Researcher: The target is a bacterial sterol carrier protein.

Target sequence: MDCRTLFTEMATRFDGTAAGDWQAVFLFLIDGSNGGEFVLRIGGGVCEVTEGRTDDATTTITTSDETWLGIVDGSVNPMTAFMTGKVKVAGNMGDVMKLQDPSLFRRD

Starting binder: SSIDEIKKKFKAEMKKFFEELGDEDLYEEAVEIFDDYVDNKDLTEEELREFFFSFMLIIYLVKIL

Backbone model:
């Protein structure tokens, strides 16, 4: 599974009703040949994923492709990765808090 | 309004969050890491909030990816 597919699939599970009128822009910087630069743009009850950098992101998540894909496939513990600095989060903590609402994305 | 009150509030929020996710094993691991980190650091209120929300976000993303 590549990173583009992971973000696209996550976006298809978005529940716009749960988001209300919240607007936010998240930039994911995933270093490495299997990574990329992904923008998660939330607004108007939709979540859109695009590739490339933006300068209007309120929050940036930075990691390596090895760490990110390992978290997804279960070979990397996400808590250990965060505690050892392999995943970094910077930006608006209000947006960070809202993104982690369990009602925003349907679980498969 | 002490830092200890904020730590207690965040632990209650963790409990609620993981109850909604339905993953008790992940909850137990997360609480242990949280307690160890916050009890061994002299965190400002802002540092505690930044840690908590970032930590919880990374855990949450695992569940939706």
């Amino acid at each position: 599974m590549d990173c583009r597919t992971l973000f696209t699939e996550m976006a298809t599970r978005f529940d716009g009703t749960a988001a209300g009128d919240w607007q936010a822009v998240f930039l994911f910087l995933i270093d490495g040949s299997n990574g990329g630069e992904f923008v998660l743009r939330i607004g108007g009850g939709v979540c859109e994923v695009t590739e490339g950098r933006t300068d209007d992101a309120t929050t940036t998540i930075t990691t390596s492709d090895e760490t990110w894909l390992g978290i997804v496939d279960g070979s990397v513990n996400p808590m250990t990765a965060f505690m050892t600095g392999k995943v970094k989060v910077a930006g608006n903590m209000g947006d960070v808090m809202k993104l982690q609402d369990p009602s925003l994305f349907r679980r498969d | 309004s002490s830092i200890d009150e904020i730590k207690k509030k965040f632990k209650a929020e963790m409990k609620k969050f993981f109850e909604e996710l339905g993953d008790e094993d992940l909850y137990e691991e997360a609480v242990e890491i949280f307690d160890d980190y916050v009890d061994n650091k002299d965190l400002t209120e802002e540092e505690l909030r930044e840690f908590f929300f970032s930590f919880m976000l990374i855990i949450y993303l695992v569940k939706i990816l």

All structures and outcomes here are computed predictions, not measurements.

Does Phe17→Val + Phe53→Ile hurt binding? Binder Phe17 grazes target Gln100, while Phe53 rests on target Met93 and Met97.

Modeller: Yes, predicted binding suffers. Val17 makes no lasting contact. Ile53 adds target Val96, but binder Tyr60 loses target Leu99 and Asp101, which may outweigh that gain.

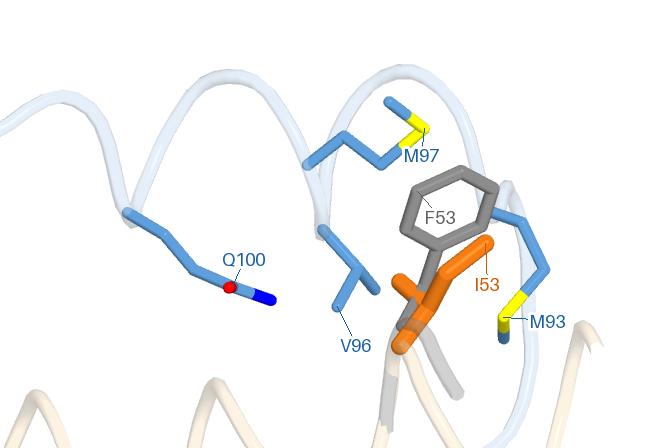
Phe53→Ile (old side chain gray, new orange) beside target Met93, Val96 and Met97 (blue). Each close-up shows one of several predicted models, with close polar atoms joined by dashes; the text goes by what most predictions agree on, which may be fewer bonds.

Researcher: Would dropping Leu21→Gln + Tyr37→Arg mean missing a better binder? Leu21 brushes target Arg107, and Tyr37 lies against target Met83.

Modeller: No, modelled binding declines. Gln21 has no stable partner, and Arg37 only skims Met83. Binder Leu26 and Glu29 also leave target Met79, suggesting that the second helix shifts.

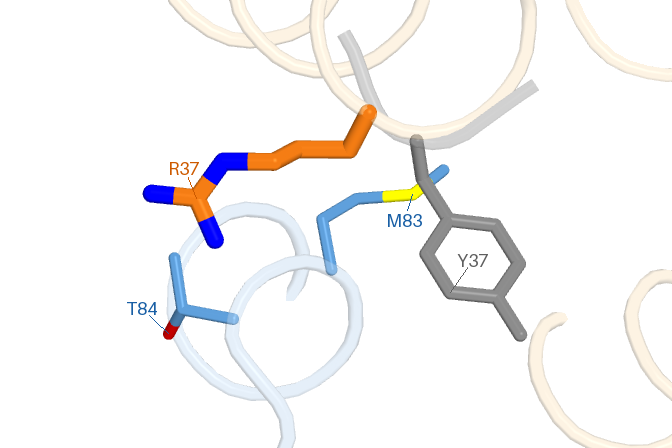
Tyr37→Arg near target Met83 and Thr84, with the old binder overlaid on the new pose.

Researcher: Does binding go down after Ile33→Tyr + Tyr60→Met? Ile33 touches target Met79 and Met83. Tyr60 spans target Leu99 to Pro102, hydrogen-bonding to Asp101's backbone.

Modeller: Yes, sharply in the prediction, with no reliable placement. Methionine cannot supply tyrosine's hydroxyl bond, and a ring at 33 may crowd the methionines.

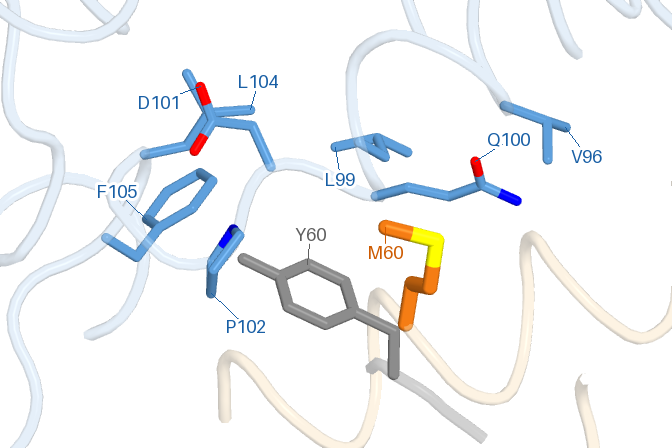
Tyr60→Met beside target Leu99, Asp101 and Pro102.

Researcher: Does Ala30→Arg + Glu50→Ser bind more tightly or more loosely? Ala30 meets target Met79, and Glu50 meets target Met93.

Modeller: Much more loosely, by prediction, and the binder's position becomes uncertain. A long, charged arginine may not fit against Met79, though serine could contribute.

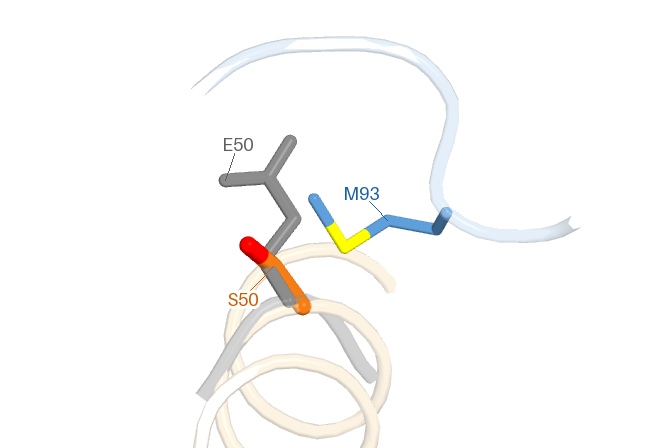
Glu50→Ser near target Met93, overlaid on the template's pose.

Researcher: Does Ser54→Glu + Leu57→Phe at least match the template? In the third helix, Ser54 touches target Phe82 and Val89. Leu57 touches target Val96 and Leu99, with a backbone hydrogen bond to Gln100.

Modeller: No, it is predicted to fall short. Glu54 adds target Met93, and Phe57 adds target Ile61 and Val89. Burying a carboxylate among these nonpolar residues may cost more than the packing returns.

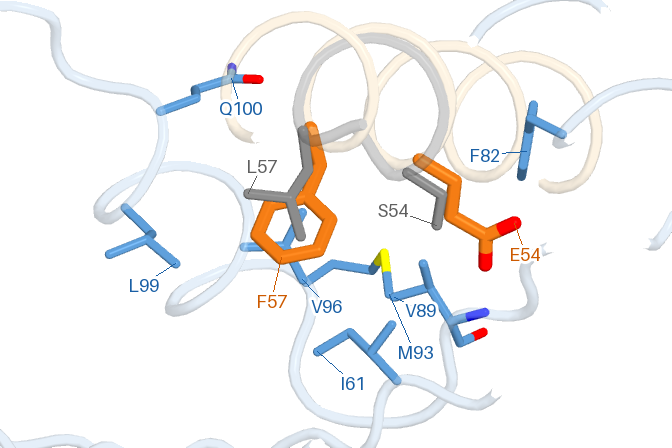
Ser54→Glu + Leu57→Phe among target Ile61, Phe82, Val89 and Met93.

Researcher: Is Glu29→Gln + Ile58→Leu bad news? Glu29 hydrogen-bonds to target Asn77 and touches Met79. Ile58 nestles among target Phe82, Val87 and Val89.

Modeller: Yes, computed binding weakens. Gln29 loses the hydrogen bond and Leu58 loses Val89, so both charge and branching may matter.

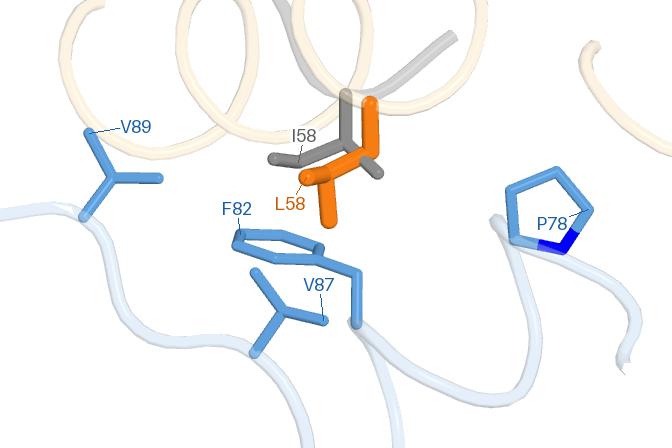
Ile58→Leu beside target Phe82, Val87 and Val89.

Researcher: Does Leu57→Phe + Ile64→Leu hurt? Leu57 sits on target Val96 and Leu99. Ile64 sits on target Met10 and Phe105, with a backbone hydrogen bond to Arg13.

Modeller: Yes, predicted binding suffers. Leu64 keeps those contacts. Phe57 again reaches target Ile61 and Val89, but its bond to Gln100 disappears and binder Tyr60 loses packing. Both Phe57 variants decline, hinting that the ring is too bulky.

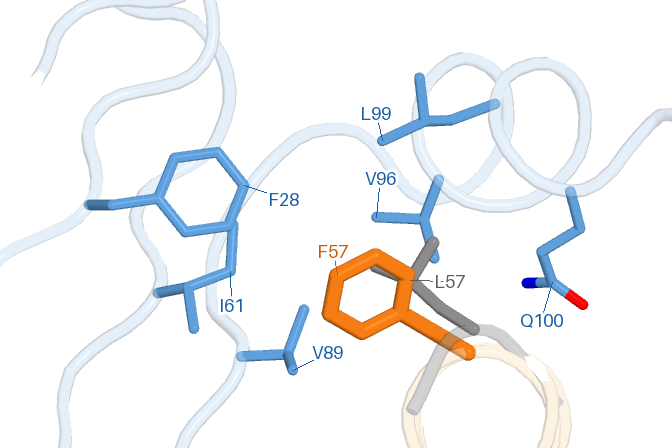
Leu57→Phe among target Ile61, Val89, Val96 and Leu99.

Researcher: Would I miss a better binder by skipping Tyr37→Gln + Phe55→Leu? Tyr37 contacts target Met83, while Phe55 contacts target Met79 and Phe82.

Modeller: No, expected binding falls steeply, leaving no trustworthy pose. Removing both rings may leave this nonpolar patch poorly covered.

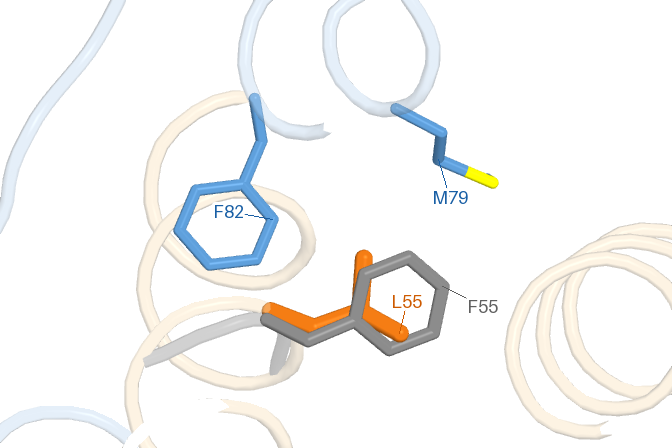
Phe55→Leu beside target Met79 and Phe82.

Researcher: Does binding drop with Ile33→Val + Leu57→Lys? Ile33 leans on target Met79 and Met83, and Leu57 on target Val96 and Leu99.

Modeller: Yes, it is predicted to drop greatly, without a dependable pose. Lysine's charge in a greasy pocket is the likelier cause, although valine also removes some bulk.

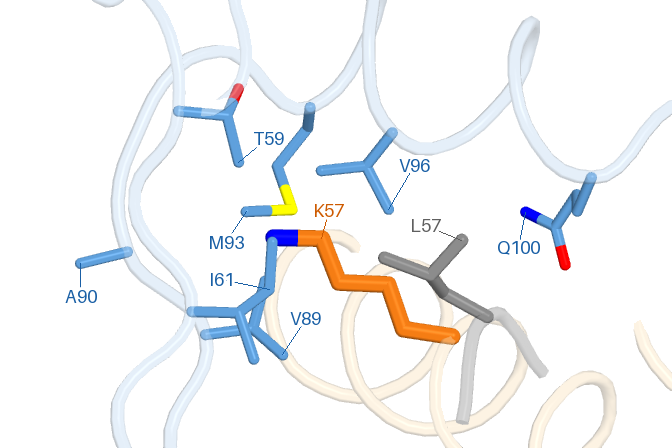
Leu57→Lys near target Val89, Val96 and Gln100, overlaid on the template's pose.

Researcher: Is Leu26→Met + Leu65→Met tighter or looser? Leu26 touches target Met79. Leu65, the binder's tip, touches target Met10, Trp68 and Val72.

Modeller: Tighter in the model, so this becomes the template. Met26 keeps Met79, while Met65 trades Val72 for target Leu6 and Phe7. Binder Leu61 also gains Trp68. The flexible methionine plausibly reaches deeper into the pocket, though either replacement could be responsible.

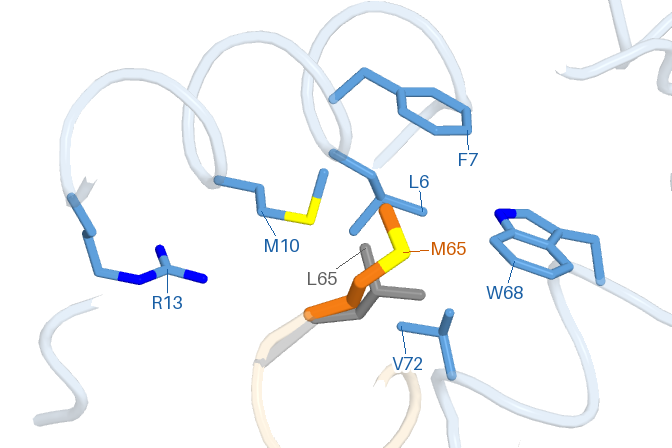
Leu65→Met among target Leu6, Phe7, Met10 and Trp68.

Researcher: Does Met56→Lys + Ile58→Val clear the new bar? Met56 grazes target Gln100, and Ile58 contacts target Phe82, Val87 and Val89.

Modeller: No, its predicted binding is weaker. Lys56 settles against Gln100, but Val58 loses Val89, as leucine did. Isoleucine's shape seems to fit best.

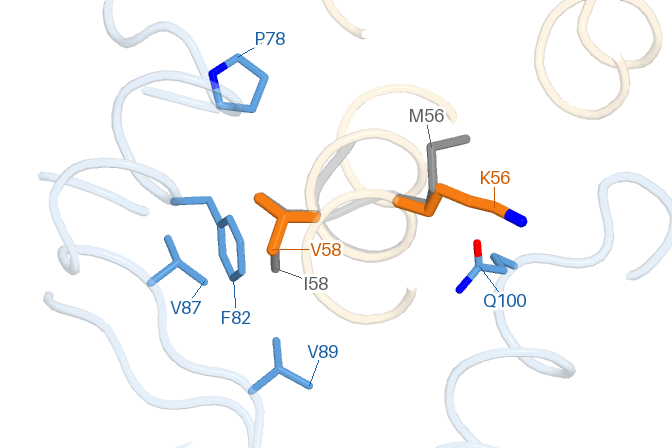
Met56→Lys + Ile58→Val near target Phe82, Val87, Val89 and Gln100.

Researcher: Is Glu50→Asp + Met56→Lys bad news? Glu50 rests on target Met93, and Met56 brushes target Gln100.

Modeller: Yes, modelled binding declines. Asp50 retains Met93 and Lys56 packs against Gln100, so the contacts offer no explanation. Lys56, shared with the previous variant, is a suspect.

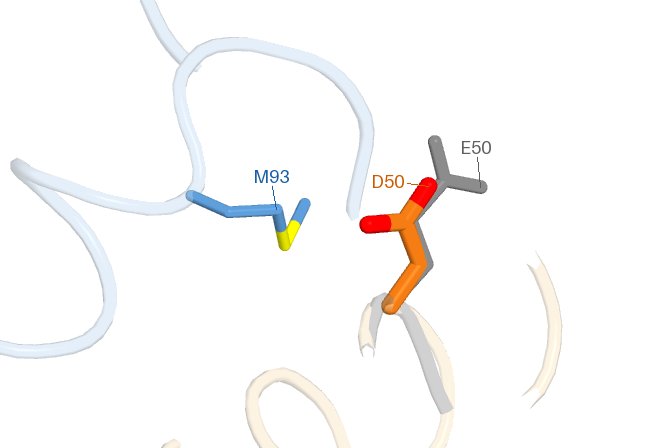
Glu50→Asp beside target Met93.

Researcher: Does Met26→Gln + Ser54→Ala hurt? Met26 lies on target Met79, and Ser54 on target Phe82 and Val89.

Modeller: Yes, predicted binding suffers badly. Ala54 keeps its partners, but Gln26 trades Met79 for a backbone hydrogen bond to target Asn77. Binder Leu57 and Ile58 also lose packing, perhaps because the helices resettle.

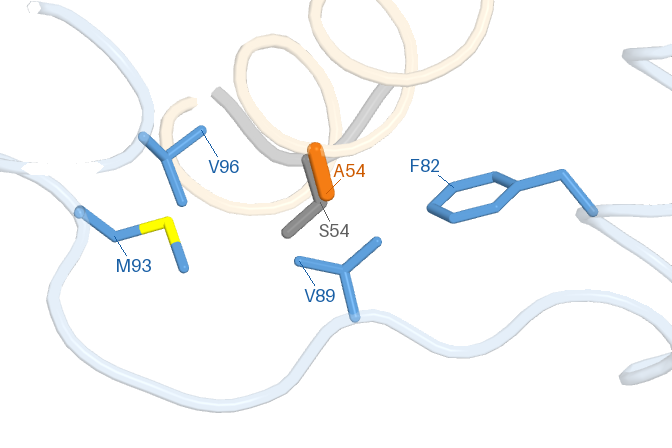
Ser54→Ala beside target Phe82 and Val89.

Researcher: Would discarding Glu20→Lys + Met26→Gln lose a better binder? Glu20, in the first helix, skims target Pro102, and Met26 touches target Met79.

Modeller: No, computed binding declines. Lys20 packs against Pro102 and hydrogen-bonds to target Ser103, but Gln26 nearly leaves Met79. Both Gln26 variants weaken, suggesting that this position prefers a nonpolar side chain.

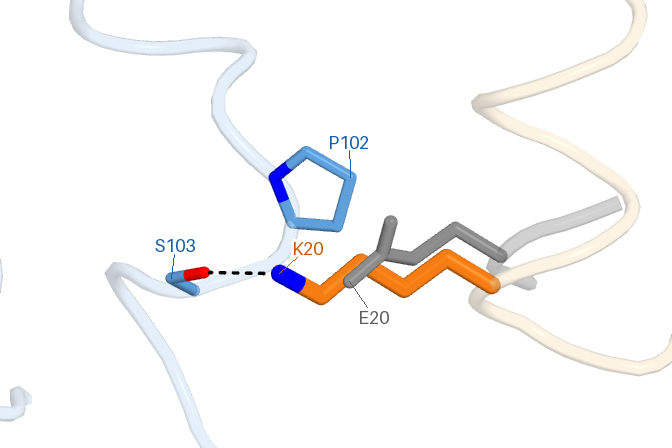
Glu20→Lys beside target Pro102 and Ser103.

Researcher: Does binding go down with Glu50→Asp + Phe51→Leu? Glu50 contacts target Met93, and Phe51 contacts target Phe82 and Met83.

Modeller: No, it is predicted to rise, and both replacements enter the template. Asp50 keeps Met93, while Leu51 keeps only Phe82. Binder Phe10 and Met14 now reach target Met79, and Phe17 reaches target Pro78, though some other contacts lapse. The smaller leucine may let the first helix move closer.

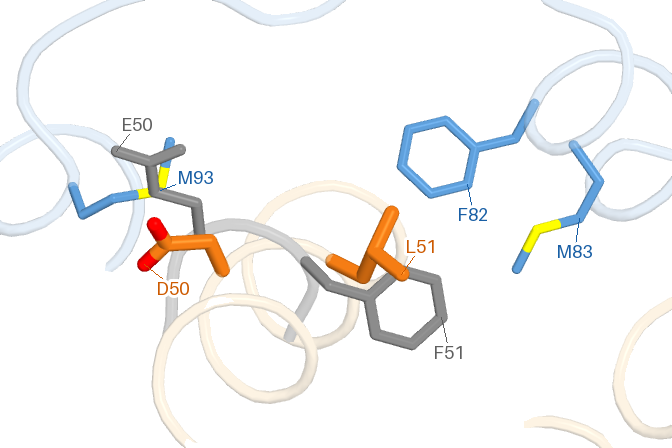
Glu50→Asp + Phe51→Leu near target Phe82, Met83 and Met93.

Researcher: Is Tyr37→Lys + Asp50→Tyr tighter or looser? Tyr37 touches target Met83, and Asp50 touches target Met93.

Modeller: Tighter, by prediction, so both are carried forward. Lys37 holds Met83, presumably through its hydrocarbon stem. Tyr50 covers target Phe82, Val89 and Met93 and hydrogen-bonds to Val89's backbone. A ring probably suits this nonpolar patch better than a carboxylate, though its effect is not isolated.

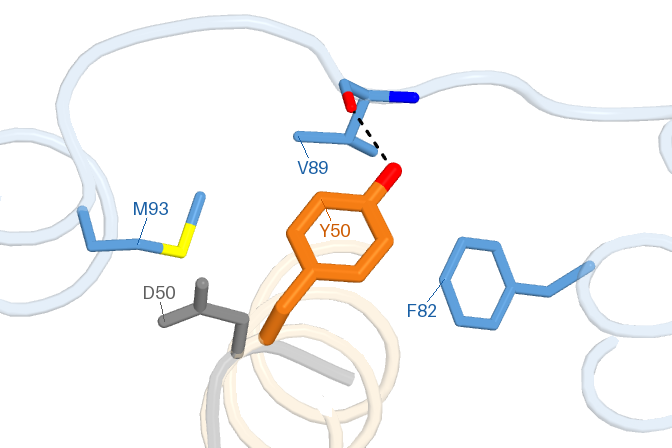
Asp50→Tyr against target Phe82, Val89 and Met93.

Researcher: Which design is best overall?

Modeller: That last variant, carrying Met26, Lys37, Tyr50, Leu51 and Met65. It has a confidently modelled interface and is predicted to bind far better than the start.

Final binder: SSIDEIKKKFKAEMKKFFEELGDEDMYEEAVEIFDDKVDNKDLTEEELRYLFFSFMLIIYLVKIM

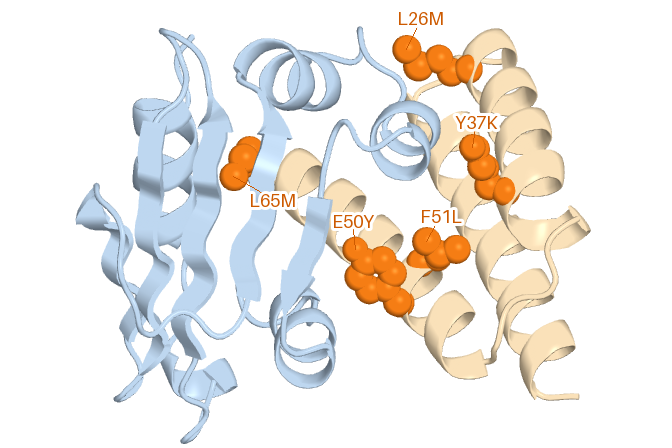
The final complex, with the target pale blue, the binder pale orange and the changed side chains as orange spheres.

Researcher: What does this target want from a binder?

Modeller: The predictions favor well-fitted nonpolar side chains, chiefly along the third helix. Binder Leu57 and Ile58 suit the pocket lined by target Phe82, Val87, Val96 and Leu99, with small Ser54 nearby. Flexible Met65 reaches target Leu6, Phe7 and Trp68. Tyrosines at 50 and 60 combine packing with hydrogen bonds to the target's backbone.

Around target Met79 and Met83, they favor small Ala30 and nonpolar Ile33, Leu51 and Phe55, with Met26 and Glu29 beside target Asn77.

Since replacements come in pairs, individual blame is tentative, but the predictions argue against charge at 30, 54 or 57, a ring at 57, glutamine at 26, lysine at 56, and reshaping Ile58.